Scientist: The target is CheW, a chemotaxis protein from Geothrix. Its sequence is: MSESRLLLHARAAGRAFLLPVSELREVVPGSPVTPIPSGPPGIQGVVLHHGEFLPVLDWGVVGGDSDHAAPPAVLAVLRPRLGLPLEGLAGTVEAPEGGLNDPPAEDAWGPILAGLCRLENQDLPVLDPDRLLALLHRLRKAR

The starting design is a 74-residue minibinder: QEKQKVEDMDYKKLKKKYKMALKGYKMQIKLGGYDEVDEEDLFEFFKSFLINQGYVVKNEKKFKELFKKLFKEN

Structure prediction before any mutation:
């Protein structure tokens, strides 16, 4: 089993999902997010990470709740230096050998998913960080 | 335990934090499509940044005067 098949089982925006561990720089405890007046769309604000500002995603881009009153419990730092605020972690799982299924067309997360992964008796969305960054780029361009 | 007042911070230290905040703020608004720094927006960002590091603002007027000096100089 290769570590490239490991998926982080996490929760955000009221939803359980999977994130390829290969796309992570690290996972750290959450810290207070500093909002950015007139900042880029889809970005909640920044945190300090190793002495540099790290942009933190606003899950509102996929219909999540934009309540930012409290620090996130956990922050997942992606390799292309974007922080994902998480509600919690449920460990890691291995990706199945088969491919992923297509999400329903009406799924608000559809634009940022690699697909759905069947785990036991449920389908969990698998986040595609490249597609997430592409969405954020489109939001900036639409301004 | 005892939080330091922002307005009592050593000016050299405050200026270092300001330069960091300004650089980071400029980068983020540029990603949002803005080239110009709004003074009031930067003030709110800098204040939030310091509060998130554990400082308190007990004298808003004095802190804003220090900020205006930093903004004018940089």
């Amino acid at each position: 089993m290769s570590e490239s098949r490991l998926l982080l089982h996490a929760r955000a925006a009221g939803r359980a999902f999977l994130l390829p561990v290969s796309e992570l720089r690290e996972v750290v405890p959450g810290s207070p997010v500093t909002p950015i007046p007139s900042g880029p769309p889809g970005i909640q604000g920044v945190v300090l990470h190793h002495g540099e500002f790290l942009p933190v995603l606003d899950w509102g881009v996929v219909g999540g709740d934009s309540d930012h009153a409290a620090p996130p419990a956990v922050l997942a730092v992606l390799r292309p230096r974007l922080g994902l605020p998480l509600e919690g972690l449920a460990g890691t799982v291995e990706a199945p050998e088969g491919g992923l299924n297509d999400p329903p067309a009406e799924d608000a997360w559809g634009p940022i998913l690699a697909g759905l992964c069947r785990l036991e008796n449920q389908d969990l969305p698998v986040l595609d960080p490249d597609r997430l960054l592409a969405l954020l780029h489109r939001l900036r361009k639409a301004r | 335990q005892e939080k330091q007042k922002v307005e009592d911070m050593d000016y050299k230290k405050l200026k270092k934090k300001y330069k960091m905040a300004l650089k980071g703020y400029k980068m983020q608004i540029k990603l949002g499509g803005y080239d110009e720094v709004d003074e009031e927006d930067l003030f709110e960002f800098f204040k939030s940044f310091l509060i998130n590091q554990g400082y308190v603002v007990k004298n808003e007027k004095k802190f804003k005067e220090l900020f205006k000096k930093l903004f004018k100089e940089n």

Where does it sit on the target?

Colleague: Two binder helices lie against a proline-rich target loop, Pro32 to Pro40, and a hydrophobic strand surface formed by Val46, Leu48, Phe53 and Pro55. All structures and binding outcomes here are computed, and none is measured.

Scientist: The first trial combines G32I, S48Y and N52T. Binder Gly32 makes a backbone hydrogen bond to target Arg143, and Ser48 grazes target Thr34 and Pro35. Asn52 rests on target Pro32 and hydrogen-bonds to Thr34 and the Val33 backbone. Do these changes leave affinity intact?

Colleague: No, predicted affinity drops. The binder shifts, with Ile32 against target Pro40, Ile43 and Leu136, and Tyr48 reaching across the strands to hydrogen-bond with the target's Leu48 backbone. Thr52 meets that leucine but lacks the asparagine's hydrogen bonds, and binder Tyr34 leaves target Ser38. The losses may outweigh the new packing. The start remains the parent sequence, the best design so far.

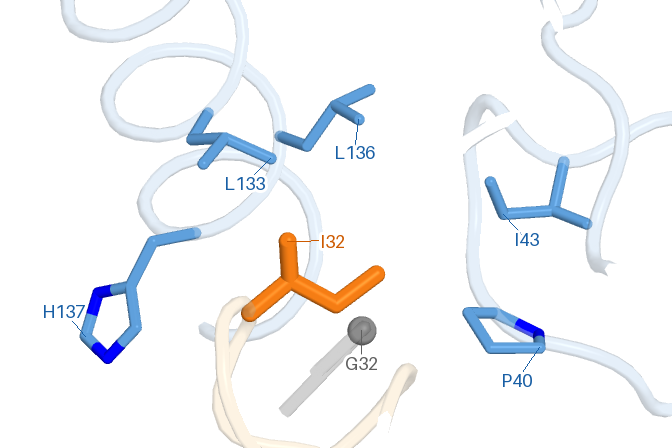
G32I near target Pro40, Ile43 and Leu136, with the old binder laid onto the new pose, the old side chain gray, the new one orange and target residues blue. Only one of the repeated predictions is pictured each time, with dashes for its possible hydrogen bonds; only those that persist from model to model count as bonds in the text.

Scientist: Binder Met20 only brushes target Leu48, Gly51 and Phe53, and Ser48 has its light contact with the loop. How would binding shift with M20L and S48D?

Colleague: It is predicted to strengthen, and both changes enter the parent sequence. Leu20 settles against target Leu48 and Phe53, while Asp48 stays as peripheral as serine. Leucine, less flexible than methionine, may fit this hydrophobic patch more firmly, though this trial alone cannot separate the changes.

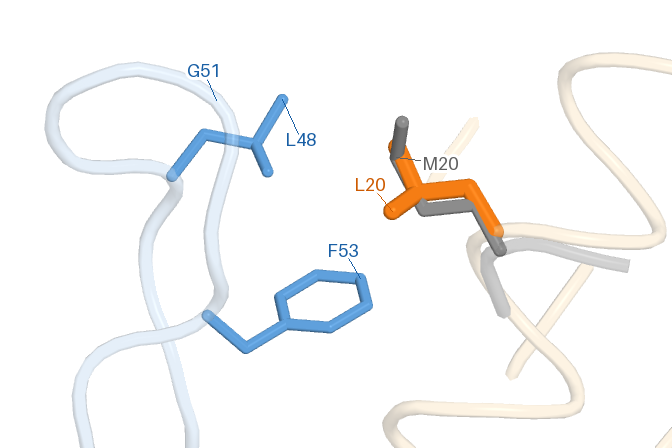
M20L beside target Leu48, Gly51 and Phe53.

Scientist: Binder Gly24 skims target Phe53, and Gln28 lies against target Ile36 and Val46. If I drop G24A with Q28L from the panel, do I miss a better binder?

Colleague: No, predicted binding declines sharply, and no reliable bound arrangement emerges. An added methyl might crowd Phe53, or leucine might fit poorly in the glutamine's place.

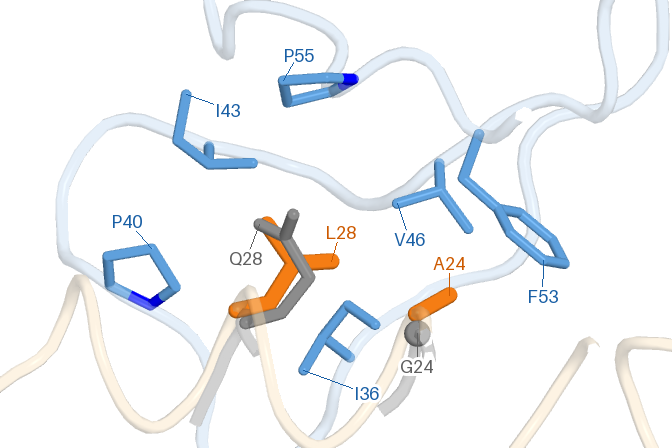
Q28L and G24A with target Ile36, Val46, Phe53 and Pro55.

Scientist: D48S restores serine where binder Asp48 grazes target Thr34 and Pro35. Is that expected to enhance or reduce affinity?

Colleague: It is expected to do neither, so Asp48 stays. Serine makes the same faint contacts. Since this variant is simply the start plus M20L, the leucine appears to account for the earlier gain.

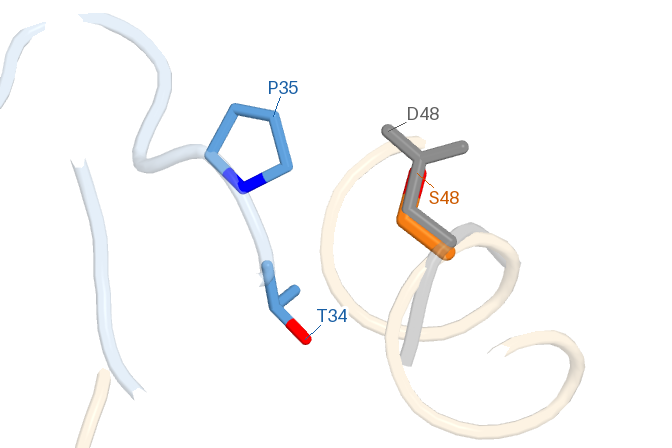
D48S next to target Thr34 and Pro35.

Scientist: Binder Gly32 offers only its backbone hydrogen bond to target Arg143. Is G32A an upgrade or a downgrade?

Colleague: A predicted upgrade, and it joins the parent sequence. Ala32 keeps that bond and adds packing against target Gly39 and Pro40. The methyl probably fills a small gap, and alanine also favors a helix more than glycine does.

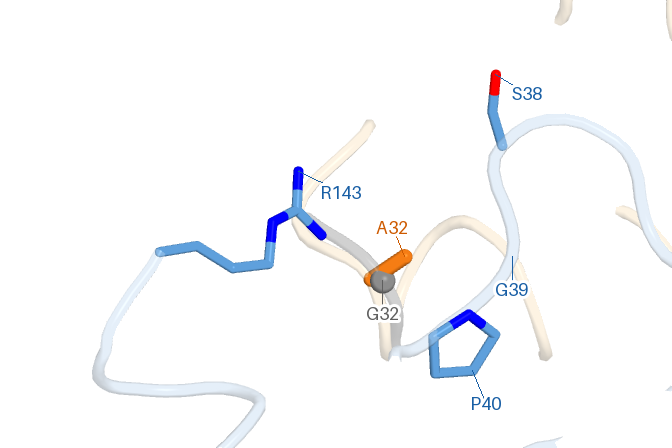
G32A with target Ser38, Gly39, Pro40 and Arg143.

Scientist: Binder Phe45 nestles among target Thr34, Ile36, Pro37, Val46 and Phe53. How does F45V compare with the parent sequence in affinity?

Colleague: It is predicted to fall far short, and the binder cannot be placed with confidence. Valine is hydrophobic, but probably too short to bridge the loop and strands as the ring does.

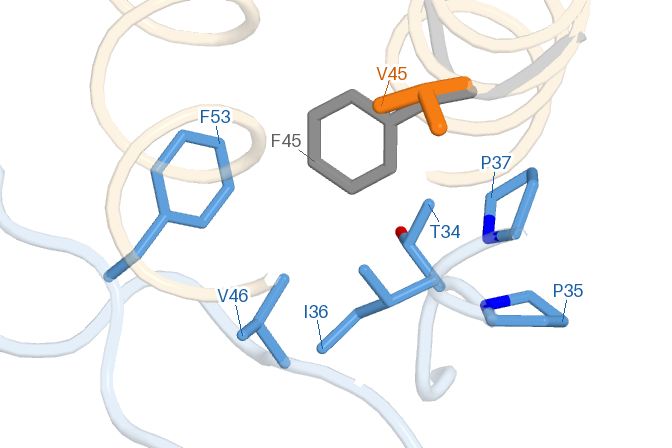
F45V laid onto the earlier pose, among target Thr34, Ile36, Pro37, Val46 and Phe53.

Scientist: Binder Leu31 touches target Pro40, Ala32 meets target Gly39, Pro40 and Arg143, and Asp48 skims target Thr34 and Pro35. Does affinity survive L31Y, A32P and D48Y together?

Colleague: No, modelled affinity drops steeply, with no dependable complex. Proline lacks the amide hydrogen used in helical bonding and may distort the first helix here, but either bulky tyrosine could also contribute.

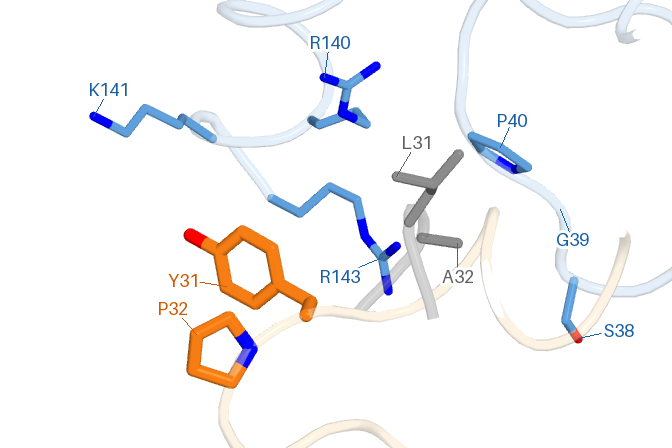
L31Y and A32P overlaid on the earlier pose, near target Gly39, Pro40, Arg140 and Arg143.

Scientist: Binder Gln28 contacts target Ile36 and Val46, while Tyr34, in a binder loop, leans on target Ser38 and Arg143. What would Q28I with Y34D do to binding?

Colleague: It is predicted to weaken greatly. Ile28 keeps the glutamine's partners and adds target Pro40, and binder Leu31 gains a backbone hydrogen bond to target Arg140. But Asp34 has no stable contact, and target Pro37 loses both its backbone hydrogen bond from binder Tyr25 and its packing with Phe45. A loosened hold on the loop may be the cost, through either change.

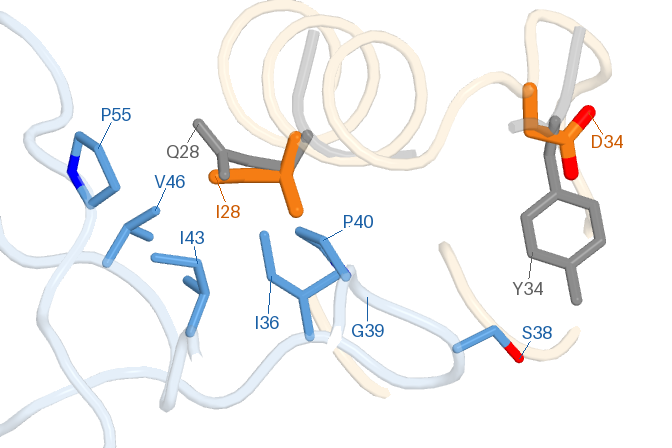
Q28I and Y34D with target Ile36, Ser38, Pro40 and Val46.

Scientist: F45Y adds just a hydroxyl to the binder ring between the target's loop and strands. I'm tempted to drop it. Would I miss a better binder?

Colleague: No, predicted binding is far worse, and no convincing pose remains. This largely nonpolar pocket may have neither room nor a suitable hydrogen-bond partner for the hydroxyl.

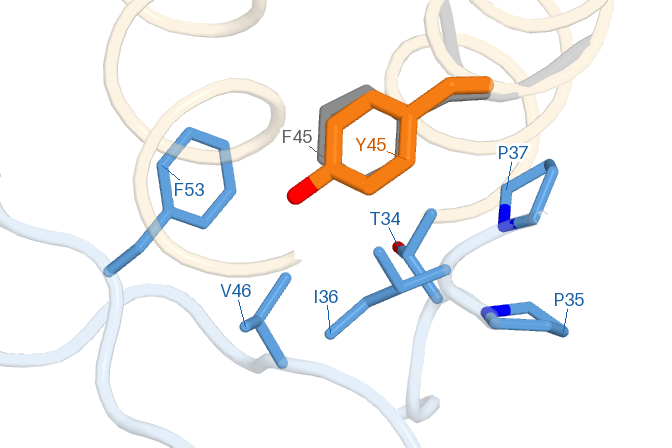
F45Y placed in the earlier pose, with target Thr34, Ile36, Pro37, Val46 and Phe53.

Scientist: Binder Asp48 hardly reaches target Thr34 and Pro35. Should D48I enhance affinity or reduce it?

Colleague: It is expected to reduce it severely, leaving the binder's placement uncertain. Such faint contacts don't explain that. Perhaps a hydrophobic, beta-branched residue suits this helical position less well than the small, polar serine and aspartate.

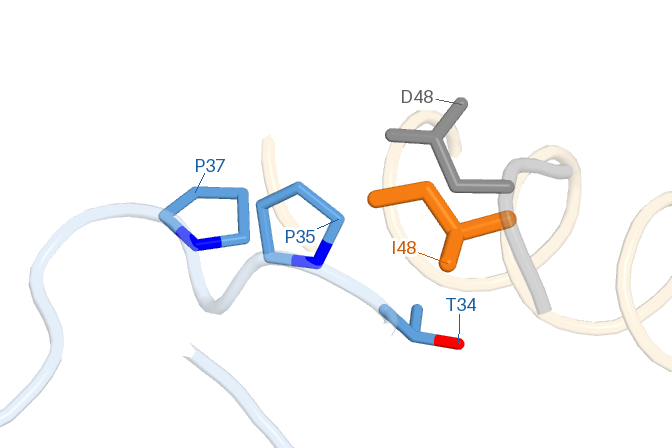
D48I laid onto the earlier pose, beside target Thr34, Pro35 and Pro37.

Scientist: Binder Leu20 now rests on target Phe53, Glu44 brushes target Pro37, and Asn52 holds target Pro32 through Thr34. Is combining L20W, E44L and N52I an upgrade or a downgrade?

Colleague: A large predicted downgrade, without a trustworthy complex. Isoleucine cannot make the asparagine's side-chain hydrogen bonds, and tryptophan may be too bulky, but none of the changes is tested alone.

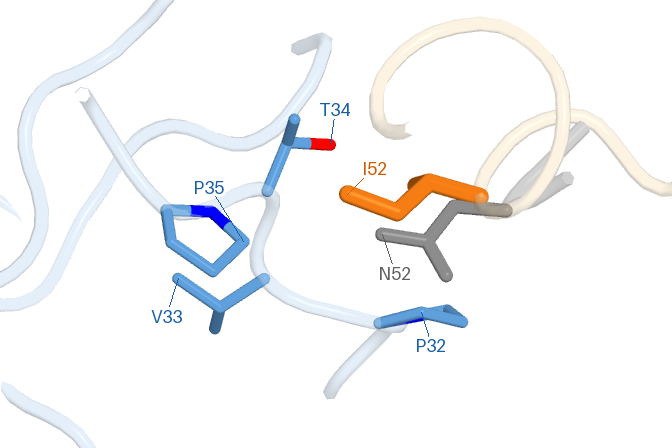
N52I overlaid on the earlier pose, along target Pro32, Val33, Thr34 and Pro35.

Scientist: Binder Asp41 touches target Pro37 and hydrogen-bonds to Ser38, one helical turn from binder Phe45 in its pocket. How does D41V with F45R compare with the parent sequence?

Colleague: Its predicted affinity falls far below, and no clear pose emerges. Valine gives up the hydrogen-bonding group, and arginine would bring a charge into hydrophobic surroundings. Either could hurt.

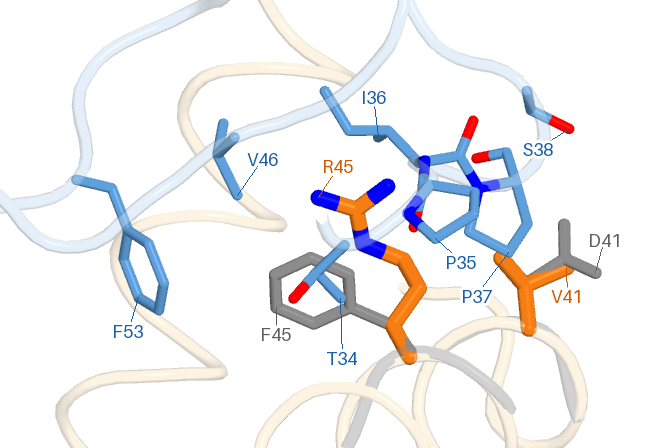
F45R and D41V placed in the earlier pose, with target Ile36, Pro37, Ser38, Val46 and Phe53.

Scientist: Binder Gly24 grazes target Phe53, Tyr25 lies on target Ile36 and bonds to the Pro37 backbone, and Ala32 meets target Gly39, Pro40 and Arg143. Do G24P, Y25F and A32N leave affinity intact?

Colleague: No, computed affinity drops heavily, with no reliable interface to inspect. Proline may kink the helix, phenylalanine lacks the hydrogen-bonding hydroxyl, and asparagine may not fit the alanine's space. Their separate effects are unknown.

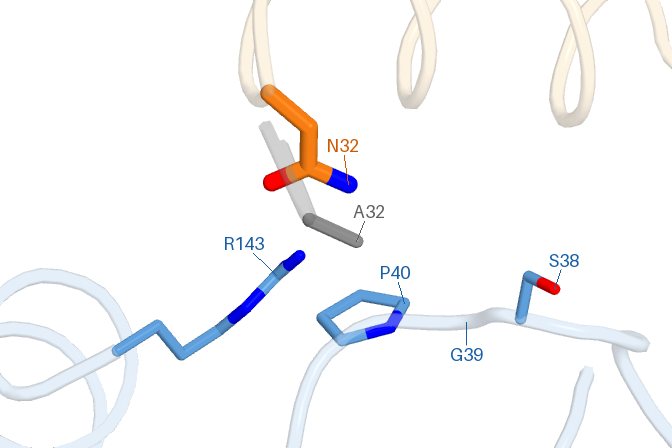
A32N laid onto the earlier pose, near target Ser38, Gly39, Pro40 and Arg143.

Scientist: In the binder's loops, Gln4 and Asp38 have no lasting target contact, while Tyr34 leans on target Ser38 and Arg143. How would binding shift with Q4M, Y34K and D38Q?

Colleague: It is predicted to strengthen, and the parent sequence takes all three. Met4 and Gln38 also make no lasting contact. Lys34 still touches target Ser38 but puts its positive charge near Arg143, which would normally be unfavorable. Binder Tyr25 gains packing on target Pro37, which may help, but the contacts don't clearly explain the gain or single out a change.

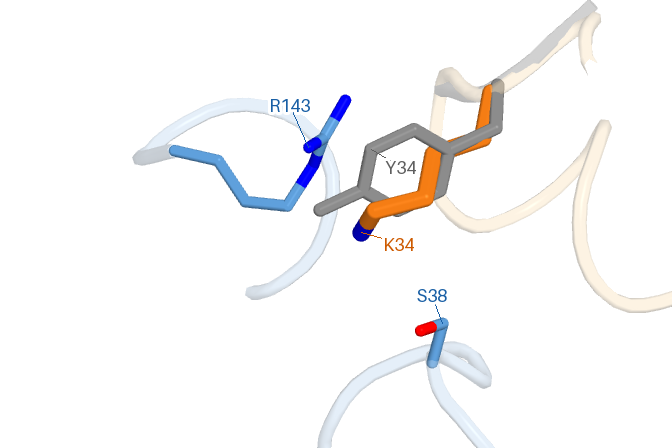
Y34K beside target Ser38 and Arg143.

Scientist: Binder Phe45 fills its pocket, Phe49 rests on target Phe53, and the binder's Gln53 brushes target Leu48. Would skipping the F45I, F49S and Q53A variant mean missing a better binder?

Colleague: No, modelled binding declines drastically, and the binder has no well-defined placement. Removing both rings probably strips away much of the second helix's hydrophobic contact.

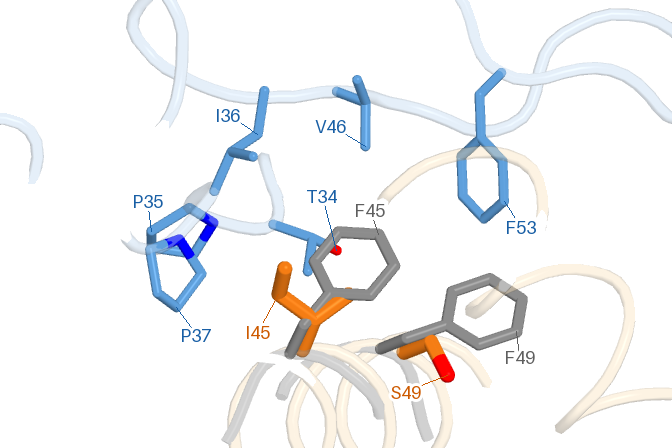
F45I and F49S overlaid on the earlier pose, with target Ile36, Pro37, Val46 and Phe53.

Scientist: Binder Leu20 and Phe49 both contact target Phe53, and Lys34 touches target Ser38 near Arg143. Are L20Y, K34E and F49H together expected to enhance or reduce affinity?

Colleague: They are expected to reduce it greatly, with no credible complex. Glutamate could in principle complement Arg143, but any benefit may be swamped by placing more polar rings against Phe53.

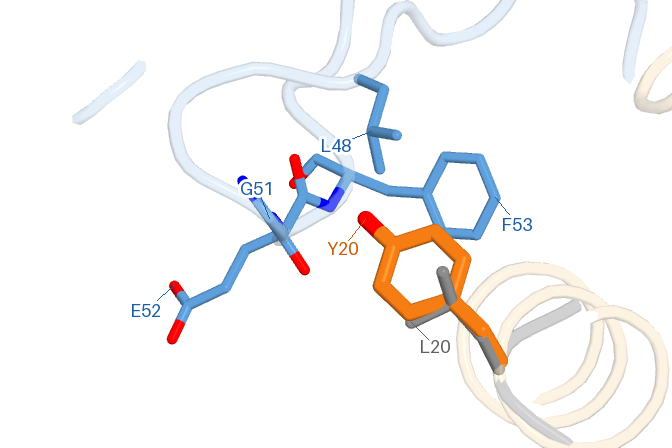
L20Y placed in the earlier pose, near target Leu48, Gly51, Glu52 and Phe53.

Scientist: Binder Gln28 lies across target Ile36 and Val46. Is Q28Y an upgrade or a downgrade?

Colleague: Neither; it is a predicted sideways move, so Gln28 stays. Tyr28 keeps both partners and reaches target Pro55, while binder Phe49 regains contact with target Leu48. There seems to be room for a ring, but extra contact brings no clear benefit.

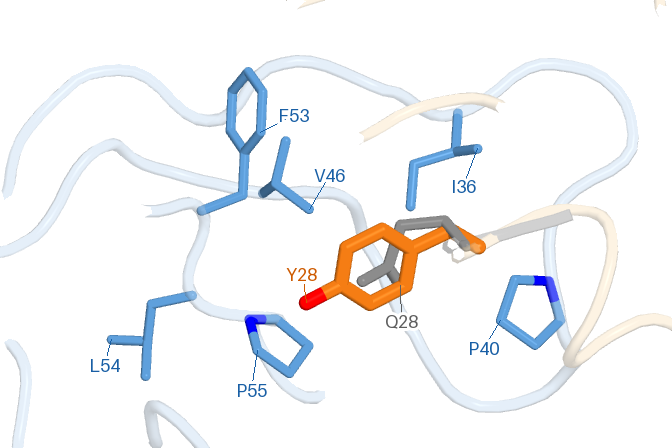
Q28Y with target Ile36, Val46, Phe53 and Pro55.

Scientist: F45H keeps an aromatic ring where binder Phe45 meets the target's loop, Val46 and Phe53. How does it compare with the parent sequence?

Colleague: It falls far short in predicted affinity, and the pose becomes unreliable. Histidine is smaller and more polar. Together with valine and tyrosine, it suggests that the pocket needs both phenylalanine's shape and its nonpolar character.

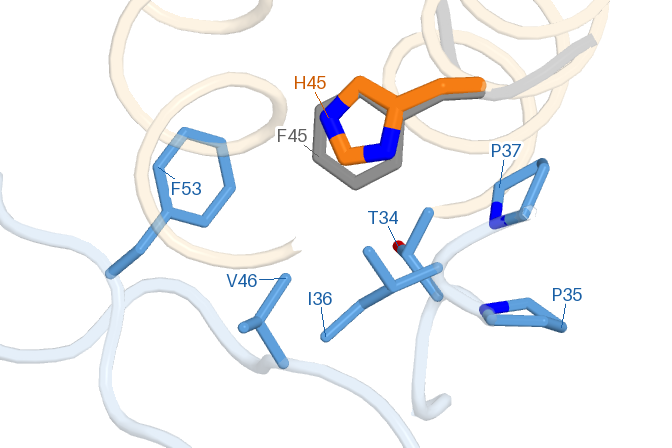
F45H laid onto the earlier pose, among target Thr34, Ile36, Pro37, Val46 and Phe53.

Scientist: Binder Gln28 covers target Ile36 and Val46, and Asn52 touches target Pro32 while hydrogen-bonding to Val33 and Thr34. Is affinity preserved with Q28L and N52M?

Colleague: No, predicted affinity drops sharply, with no dependable bound structure. Methionine cannot replace those hydrogen bonds, which may matter. Yet Q28L also appears in the poor result with G24A, so it could share the blame.

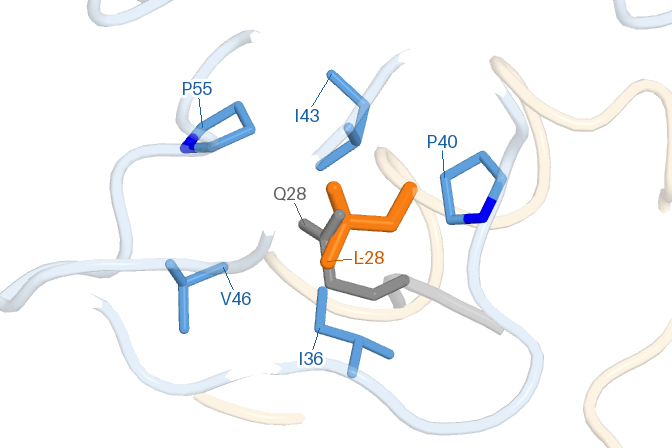
Q28L with target Ile36, Pro40, Ile43, Val46 and Pro55.

Scientist: Which design comes out best overall?

Colleague: The one carrying Q4M, M20L, G32A, Y34K, D38Q and S48D. It is predicted to bind far better than the start, with a confidently modelled interface. Its sequence is: QEKMKVEDMDYKKLKKKYKLALKGYKMQIKLAGKDEVQEEDLFEFFKDFLINQGYVVKNEKKFKELFKKLFKEN

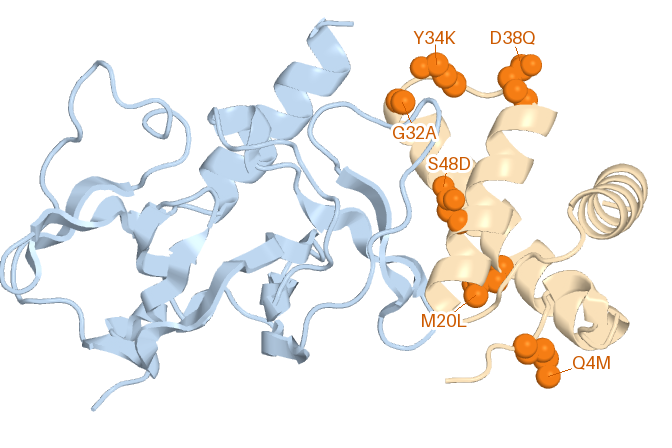
The whole final complex, with the target pale blue, the binder pale orange and side chains that differ from the start as orange spheres.

Scientist: What does this target want from a binder?

Colleague: The predictions favor a hydrophobic center with polar contacts along the target loop. Binder Phe45 bridges loop and strands, while Leu20 and Phe49 cover target Phe53. Leu31 and a small alanine at 32 sit against target Pro40. Binder Tyr25 hydrogen-bonds to the target's Pro37 backbone, Asp41 to target Ser38, and Asn52 to target Val33 and Thr34. These polar groups look worth keeping, though they are only replaced in combinations.

Binder position 28 accepts glutamine or tyrosine over target Ile36 and Val46, and position 48 suits a small polar residue. Lysine at 34 is compatible, with no proven benefit of its own. The predictions argue most directly against replacing Phe45, even with similar rings, and against isoleucine at 48. They also disfavor combinations that put proline in the first helix, large aromatics at 20, leucine or isoleucine at 28, or an acidic residue at 34.